Fitting a minibinder to an ASCH domain

How does a helix grip a surface where charged and greasy groups sit side by side? This site, on an ASCH domain-containing protein from Nitrosomonas marina, mixes arginines with aromatic rings, prolines and glycine-rich loops. A binder has to cover the nonpolar patches without leaving polar groups short of partners.

The target sequence is: MKPLFIPLNAWAYEQFEAGTKTDELRRYGPRWNEKTCIPGRPAILSRGYGTKNRMSGTISAFKKVHGSQLNSAYKEAVLRVYGTLDIDVAVISITDLEDIK

The starting binder, 80 residues long, is: NKEEEDNLKLAEVQELIDKAEGGPEEWEKYKKMTFEEFANEIIKKLENNEIFKEVMSDPKLAKTVYKMLKDEWKLYKKMQ

Every structure and binding outcome here is computed, and none is measured. At the start, the binder's first helix runs past target R47, Y49, R31 and W32, while its fifth helix meets target P30, R31 and Y49. Each candidate makes changes to the parent, the best binder so far, and is compared with it.

1. Does A11V make the association less stable? No, it is predicted to become more stable. In the binder's first helix, A11 rests against target G48 and Y49. Valine keeps those contacts and also reaches target P7, L8 and N9, so its extra methyl groups probably fill space that alanine leaves empty. Binder Q14 and M68 lose some packing, but this candidate becomes the parent.

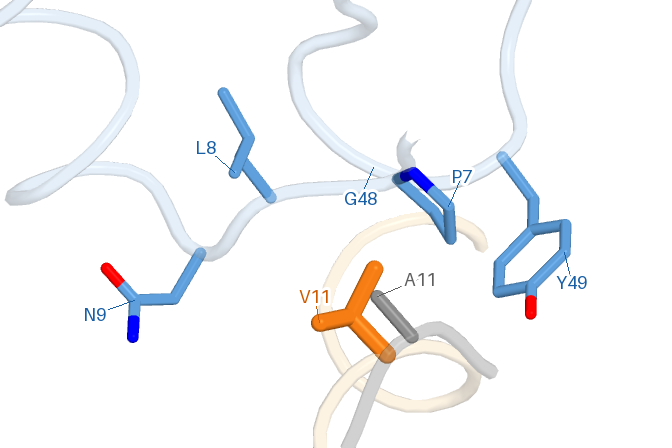
A11V beside target P7, L8, N9, G48 and Y49, with the old side chain gray, the new one orange and target residues blue. Only one of the repeated predictions is pictured each time, with dashes for its possible hydrogen bonds; only those that persist from model to model count as bonds in the text.

2. Suppose someone swaps in E4S. Would that be an upgrade for binding? No, the prediction is a downgrade. Binder E4, early in the first helix, only grazes target R47 in the parent, and serine has no lasting contact at all. Even a loosely placed negative charge may be useful near that arginine.

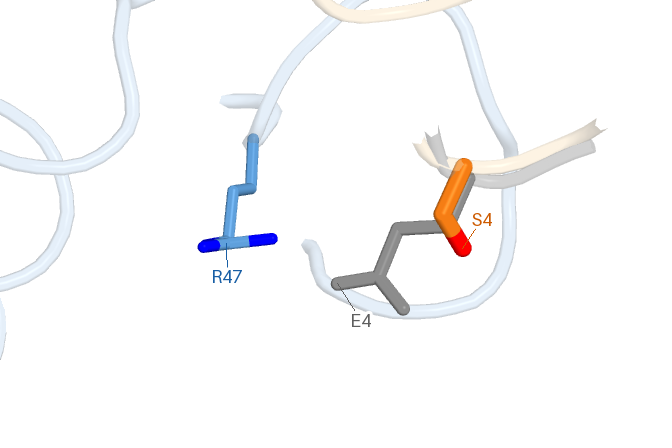
E4S shown with target R47.

3. Would E4T bind any differently from the parent? Yes, more weakly in the model. Threonine brushes target R47 much as glutamate does, so the contacts alone don't explain the drop. Like serine, though, it is short and uncharged, which again suggests a role for the acid.

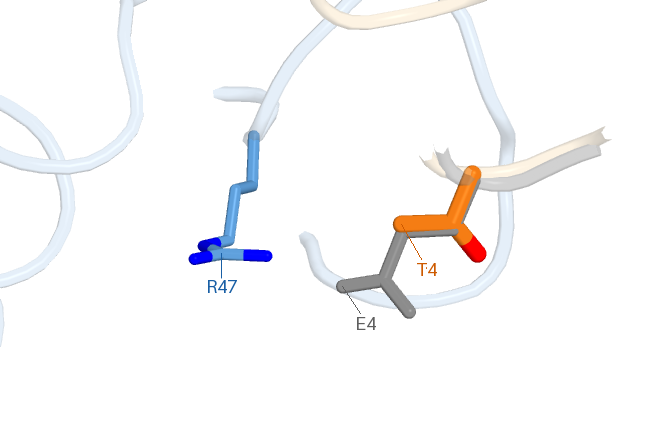
E4T shown with target R47.

4. Consider L10R. Does it raise, lower or preserve binding? It preserves predicted binding. Arginine's long stem lies against target Y49, as leucine does. Elsewhere, binder E21, W27 and Y76 pick up contacts with target R27, while binder Q14 loses its hydrogen bond to target Y49. With no net gain, the parent keeps L10.

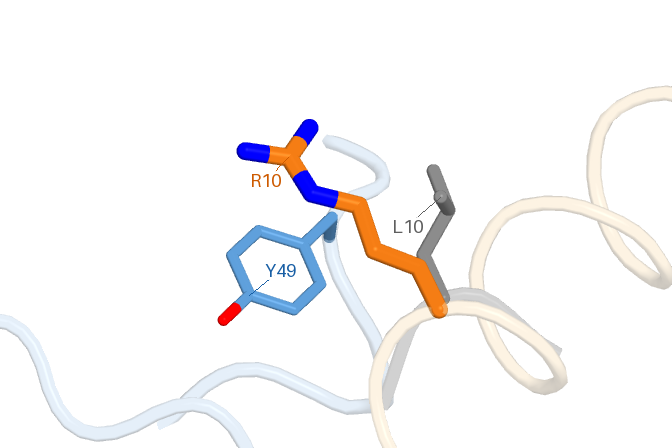
L10R next to target Y49.

5. Does L8A+L10V+D18E destabilize the complex? Yes, the computed association is far less stable, with no reliable placement of the binder. In the parent, binder L8 covers target A10 and R47, L10 leans on target Y49, and D18 makes a backbone hydrogen bond with target R27. Shortening both leucines may remove too much nonpolar surface, but this candidate cannot separate the changes.

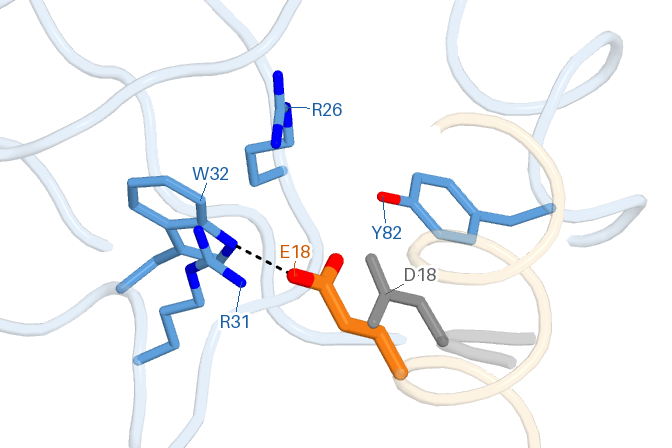
D18E near target R26, R31, W32 and Y82.

6. Would swapping in N7L+L8P be an upgrade? No, it is a large predicted downgrade, and the binder finds no convincing position. In the parent, binder N7 sits against target Y49 and G50, and its backbone hydrogen-bonds to that of Y49. Proline lacks an amide hydrogen and tends to distort helices, so it could upset this neighboring bond, though N7L may contribute too.

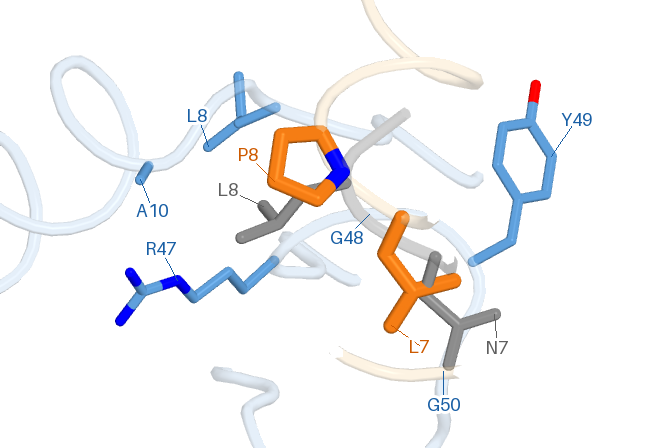
N7L+L8P with target L8, A10 and R47 through G50.

7. Would D18E on its own alter binding? No, the model sees essentially no difference. The longer acid keeps the backbone hydrogen bond with target R27 and adds a salt bridge to target R31 and a hydrogen bond to target W32. Its greater flexibility may offset those gains. D18 stays, and suspicion for candidate 5 shifts toward the shortened leucines.

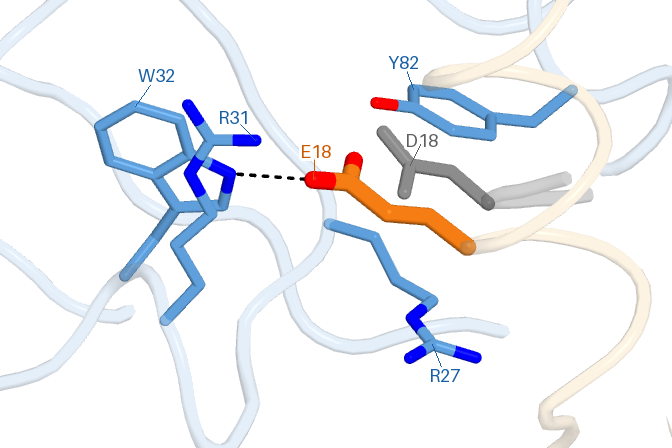
D18E among target R27, R31, W32 and Y82.

8. Does Q14W+M79E raise, lower or preserve binding? It lowers predicted binding. Binder Q14, in the first helix, gives up hydrogen bonds to target R31 and Y49, and tryptophan instead lies against target R26, R31 and W32. Near the binder's end, position 79 trades packing on target P30 for a salt bridge with target K35. Binder L8 and V11 also lose contacts, perhaps because the bulky ring nudges the helix, but either change could be responsible.

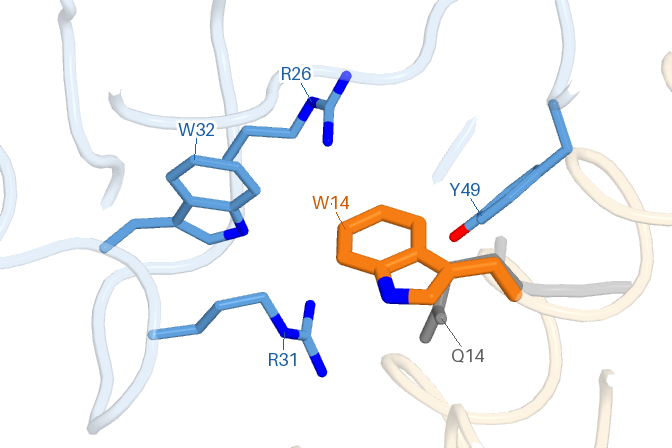
Q14W with target R26, R31, W32 and Y49.

9. Is the association less stable with L10I+D18Q+L75I? Yes, far less stable by prediction. The isoleucines keep the leucines' partners: target Y49 for position 10, and target P30 and R31 for position 75 in the fifth helix. Q18, however, loses the hydrogen bond with target R27 and only skims its surroundings, and binder N7 loses its backbone bond to target Y49. These losses are plausible causes, though no single change can be blamed.

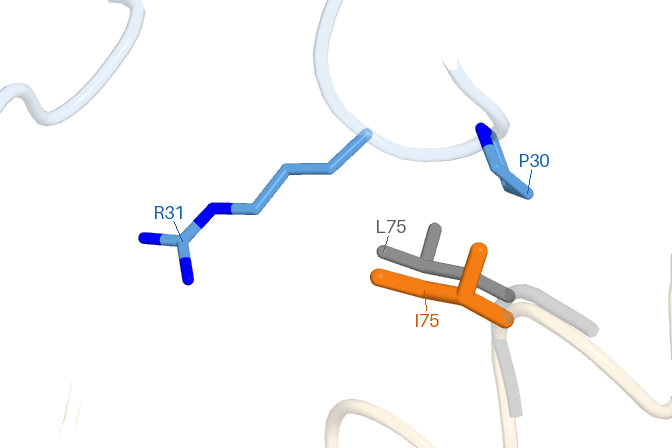
L75I against target P30 and R31.

10. Suppose someone tries V11I. Is that an upgrade? No, a modelled downgrade. Isoleucine touches the same target residues as valine, but binder N7 loses its backbone bond to target Y49 and binder L8 comes off target R47. The extra carbon seems to prop the helix away. Alanine appears too small for this space, and isoleucine too large.

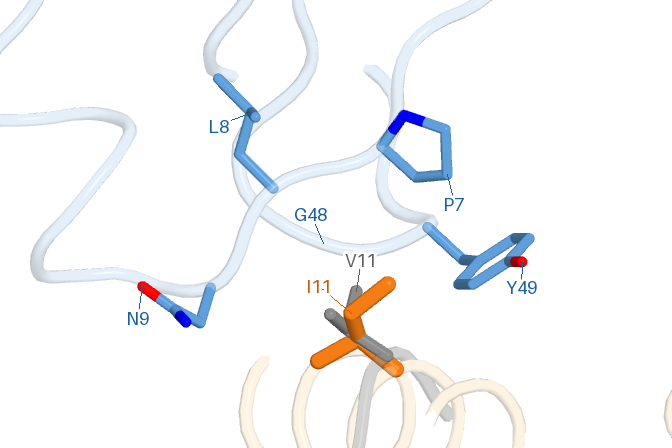
V11I with target P7, L8, N9, G48 and Y49.

11. Would L8S+E72Y bind differently from the parent? Yes, it is expected to bind more weakly. The small, polar serine abandons the contacts with target A10 and R47. In the fifth helix, tyrosine touches target R31 but cannot replace glutamate's salt bridge. The backbone bond from binder N7 to target Y49 also disappears, and any of these losses could matter.

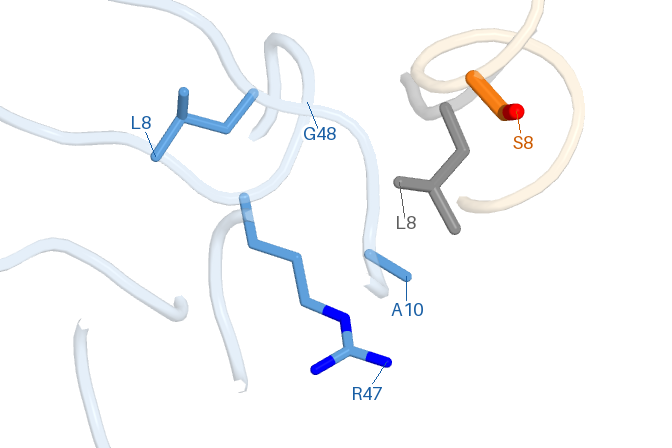
L8S near target L8, A10, R47 and G48.

12. Consider E4M+L8Y. Which way does binding move, if at all? The prediction goes down. Tyrosine extends leucine's coverage to target N9 and G48 and hydrogen-bonds to target R47. But methionine makes no steady contact, and binder N7 again loses its backbone bond. Since other replacements of binder E4 hurt on their own, the ring need not be at fault.

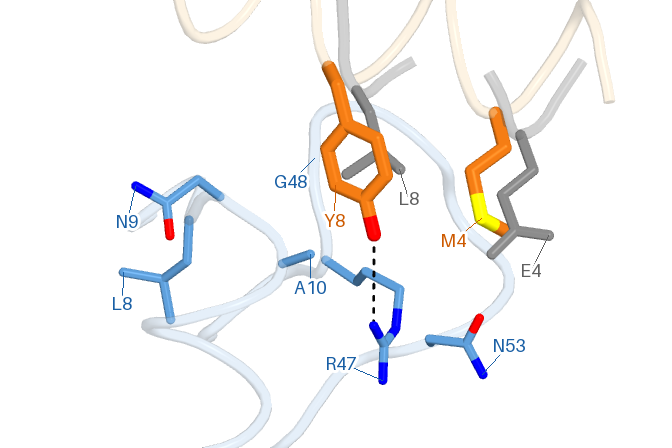
E4M+L8Y with target L8, N9, A10, R47, G48 and N53.

13. Does N7G+L8K make the association less stable? Yes, much less in the model, which yields no trustworthy arrangement to inspect. Glycine may loosen the helix where it meets target Y49 and G50, while lysine would put a positive charge where leucine touches target R47. Both explanations remain guesses.

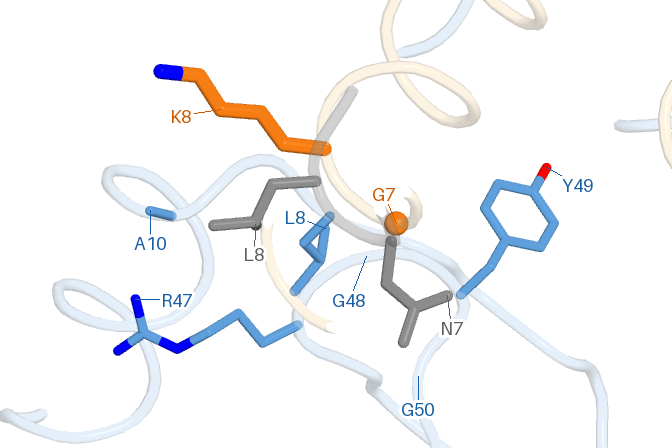
N7G+L8K with target L8, A10 and R47 through G50.

14. Would swapping in Q14F+E15Q be an upgrade? Yes, a predicted upgrade. Phenylalanine exchanges glutamine's hydrogen bonds for packing against target P7, R31 and W32, surfaces well suited to a flat, nonpolar ring. Binder E15 only grazes target N9, and Q15 has no steady partner here. Binder D18 gains a hydrogen bond to target Y82, and T64 meets target Y49. The smaller ring may fit better than tryptophan, but neither was tried alone. Both changes enter the new parent.

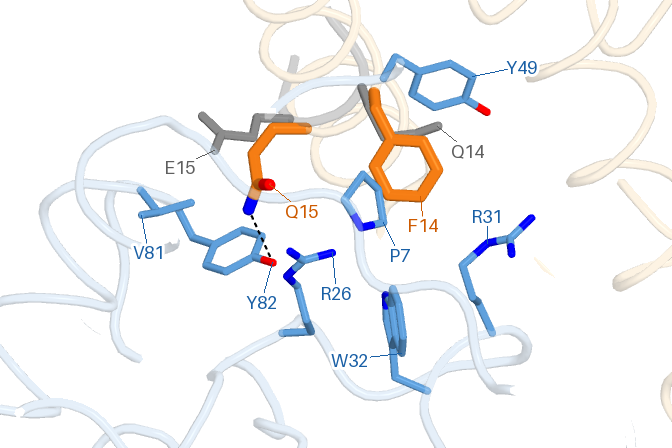
Q14F+E15Q with target P7, R26, R31, W32, Y49, V81 and Y82.

15. Would L75F+Y76N leave binding any different? No, the computed result is about the same. In the fifth helix, F75 keeps target P30 and R31 and reaches target T36, while N76 still touches P30. Binder D18 loses its backbone bond with target R27, possibly cancelling the added packing. Neither change is kept.

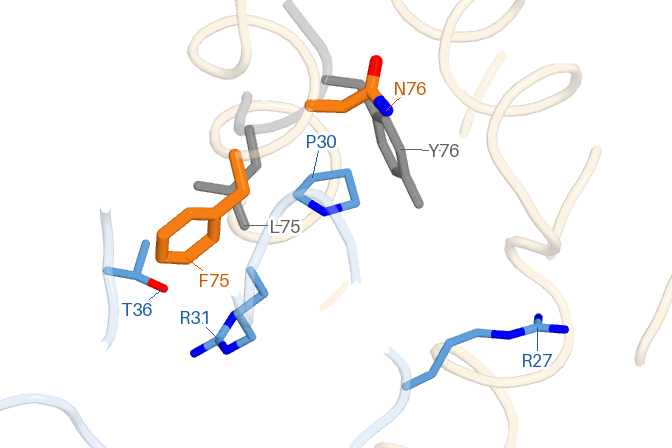
L75F+Y76N around target R27, P30, R31 and T36.

16. Does D18Y+E21D raise, lower or preserve binding? It sharply lowers predicted binding. In this parent, binder D18 has a salt bridge and backbone bond with target R27, plus a hydrogen bond to target Y82. Tyrosine trades all of that for packing on target R31 and W32. In the adjoining binder loop, D21 keeps glutamate's salt bridge to target R27, so position 18 is the likelier, though unproven, cause.

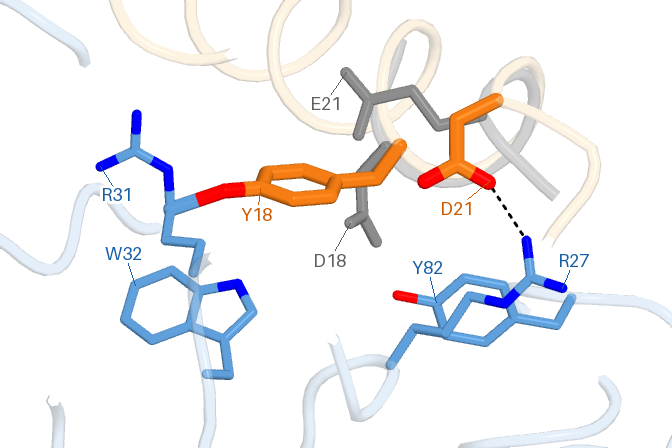
D18Y+E21D with target R27, R31, W32 and Y82.

17. Is the complex less stable with N7E+L8F+W27Y? No, it is predicted to be more stable. Binder E7 retains asparagine's contacts, including the backbone bond to target Y49. F8 keeps target A10 and R47 and spreads onto N9 and G48. In the second helix, Y27 holds target P30 but lets go of Y28 and G29. Broader coverage with the backbone bond intact may explain the gain, though the changes share the credit. All are carried forward.

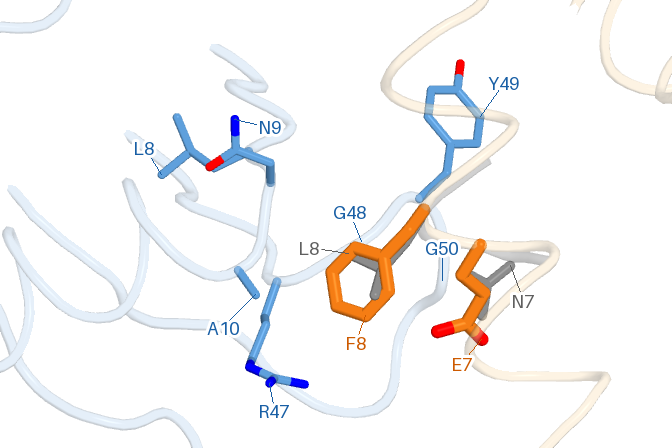
N7E+L8F with target L8, N9, A10 and R47 through G50.

The best design is this last candidate, combining N7E+L8F+A11V+Q14F+E15Q+W27Y. Its modelled interface is confident, and it is predicted to bind far better than the start.

Its sequence is: NKEEEDEFKLVEVFQLIDKAEGGPEEYEKYKKMTFEEFANEIIKKLENNEIFKEVMSDPKLAKTVYKMLKDEWKLYKKMQ

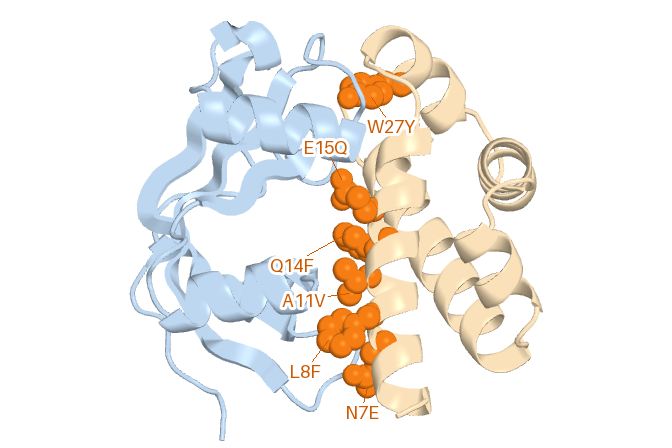
The final complex, with the target pale blue, the binder pale orange and side chains that differ from the start as orange spheres.

So what does this target want? The predictions favor a first helix with a closely fitted nonpolar face. Valine at binder position 11, beside target P7, L8, G48 and Y49, is the only gain traced to a single change. Phenylalanines at 8 and 14 each belong to improved combinations, the former covering target A10 and R47, the latter P7, R31 and W32. Position 7 can be asparagine or glutamate, with its backbone bonded to target Y49. Every modelled pose that loses this bond fares worse.

Around that face, the predictions favor acids: glutamate at binder position 4 for target R47, aspartate or glutamate at 18 near target R27, and probably glutamate at 72 for target R31. Position 10 accepts leucine or arginine against target Y49, and binder residues 27, 75 and 76 cover target P30 with some apparent latitude.

The models argue against removing those acids or enlarging binder V11 to isoleucine. With less certainty, since they appear only in combinations, they also disfavor small, charged or helix-breaking residues at position 8, and glycine or leucine at 7.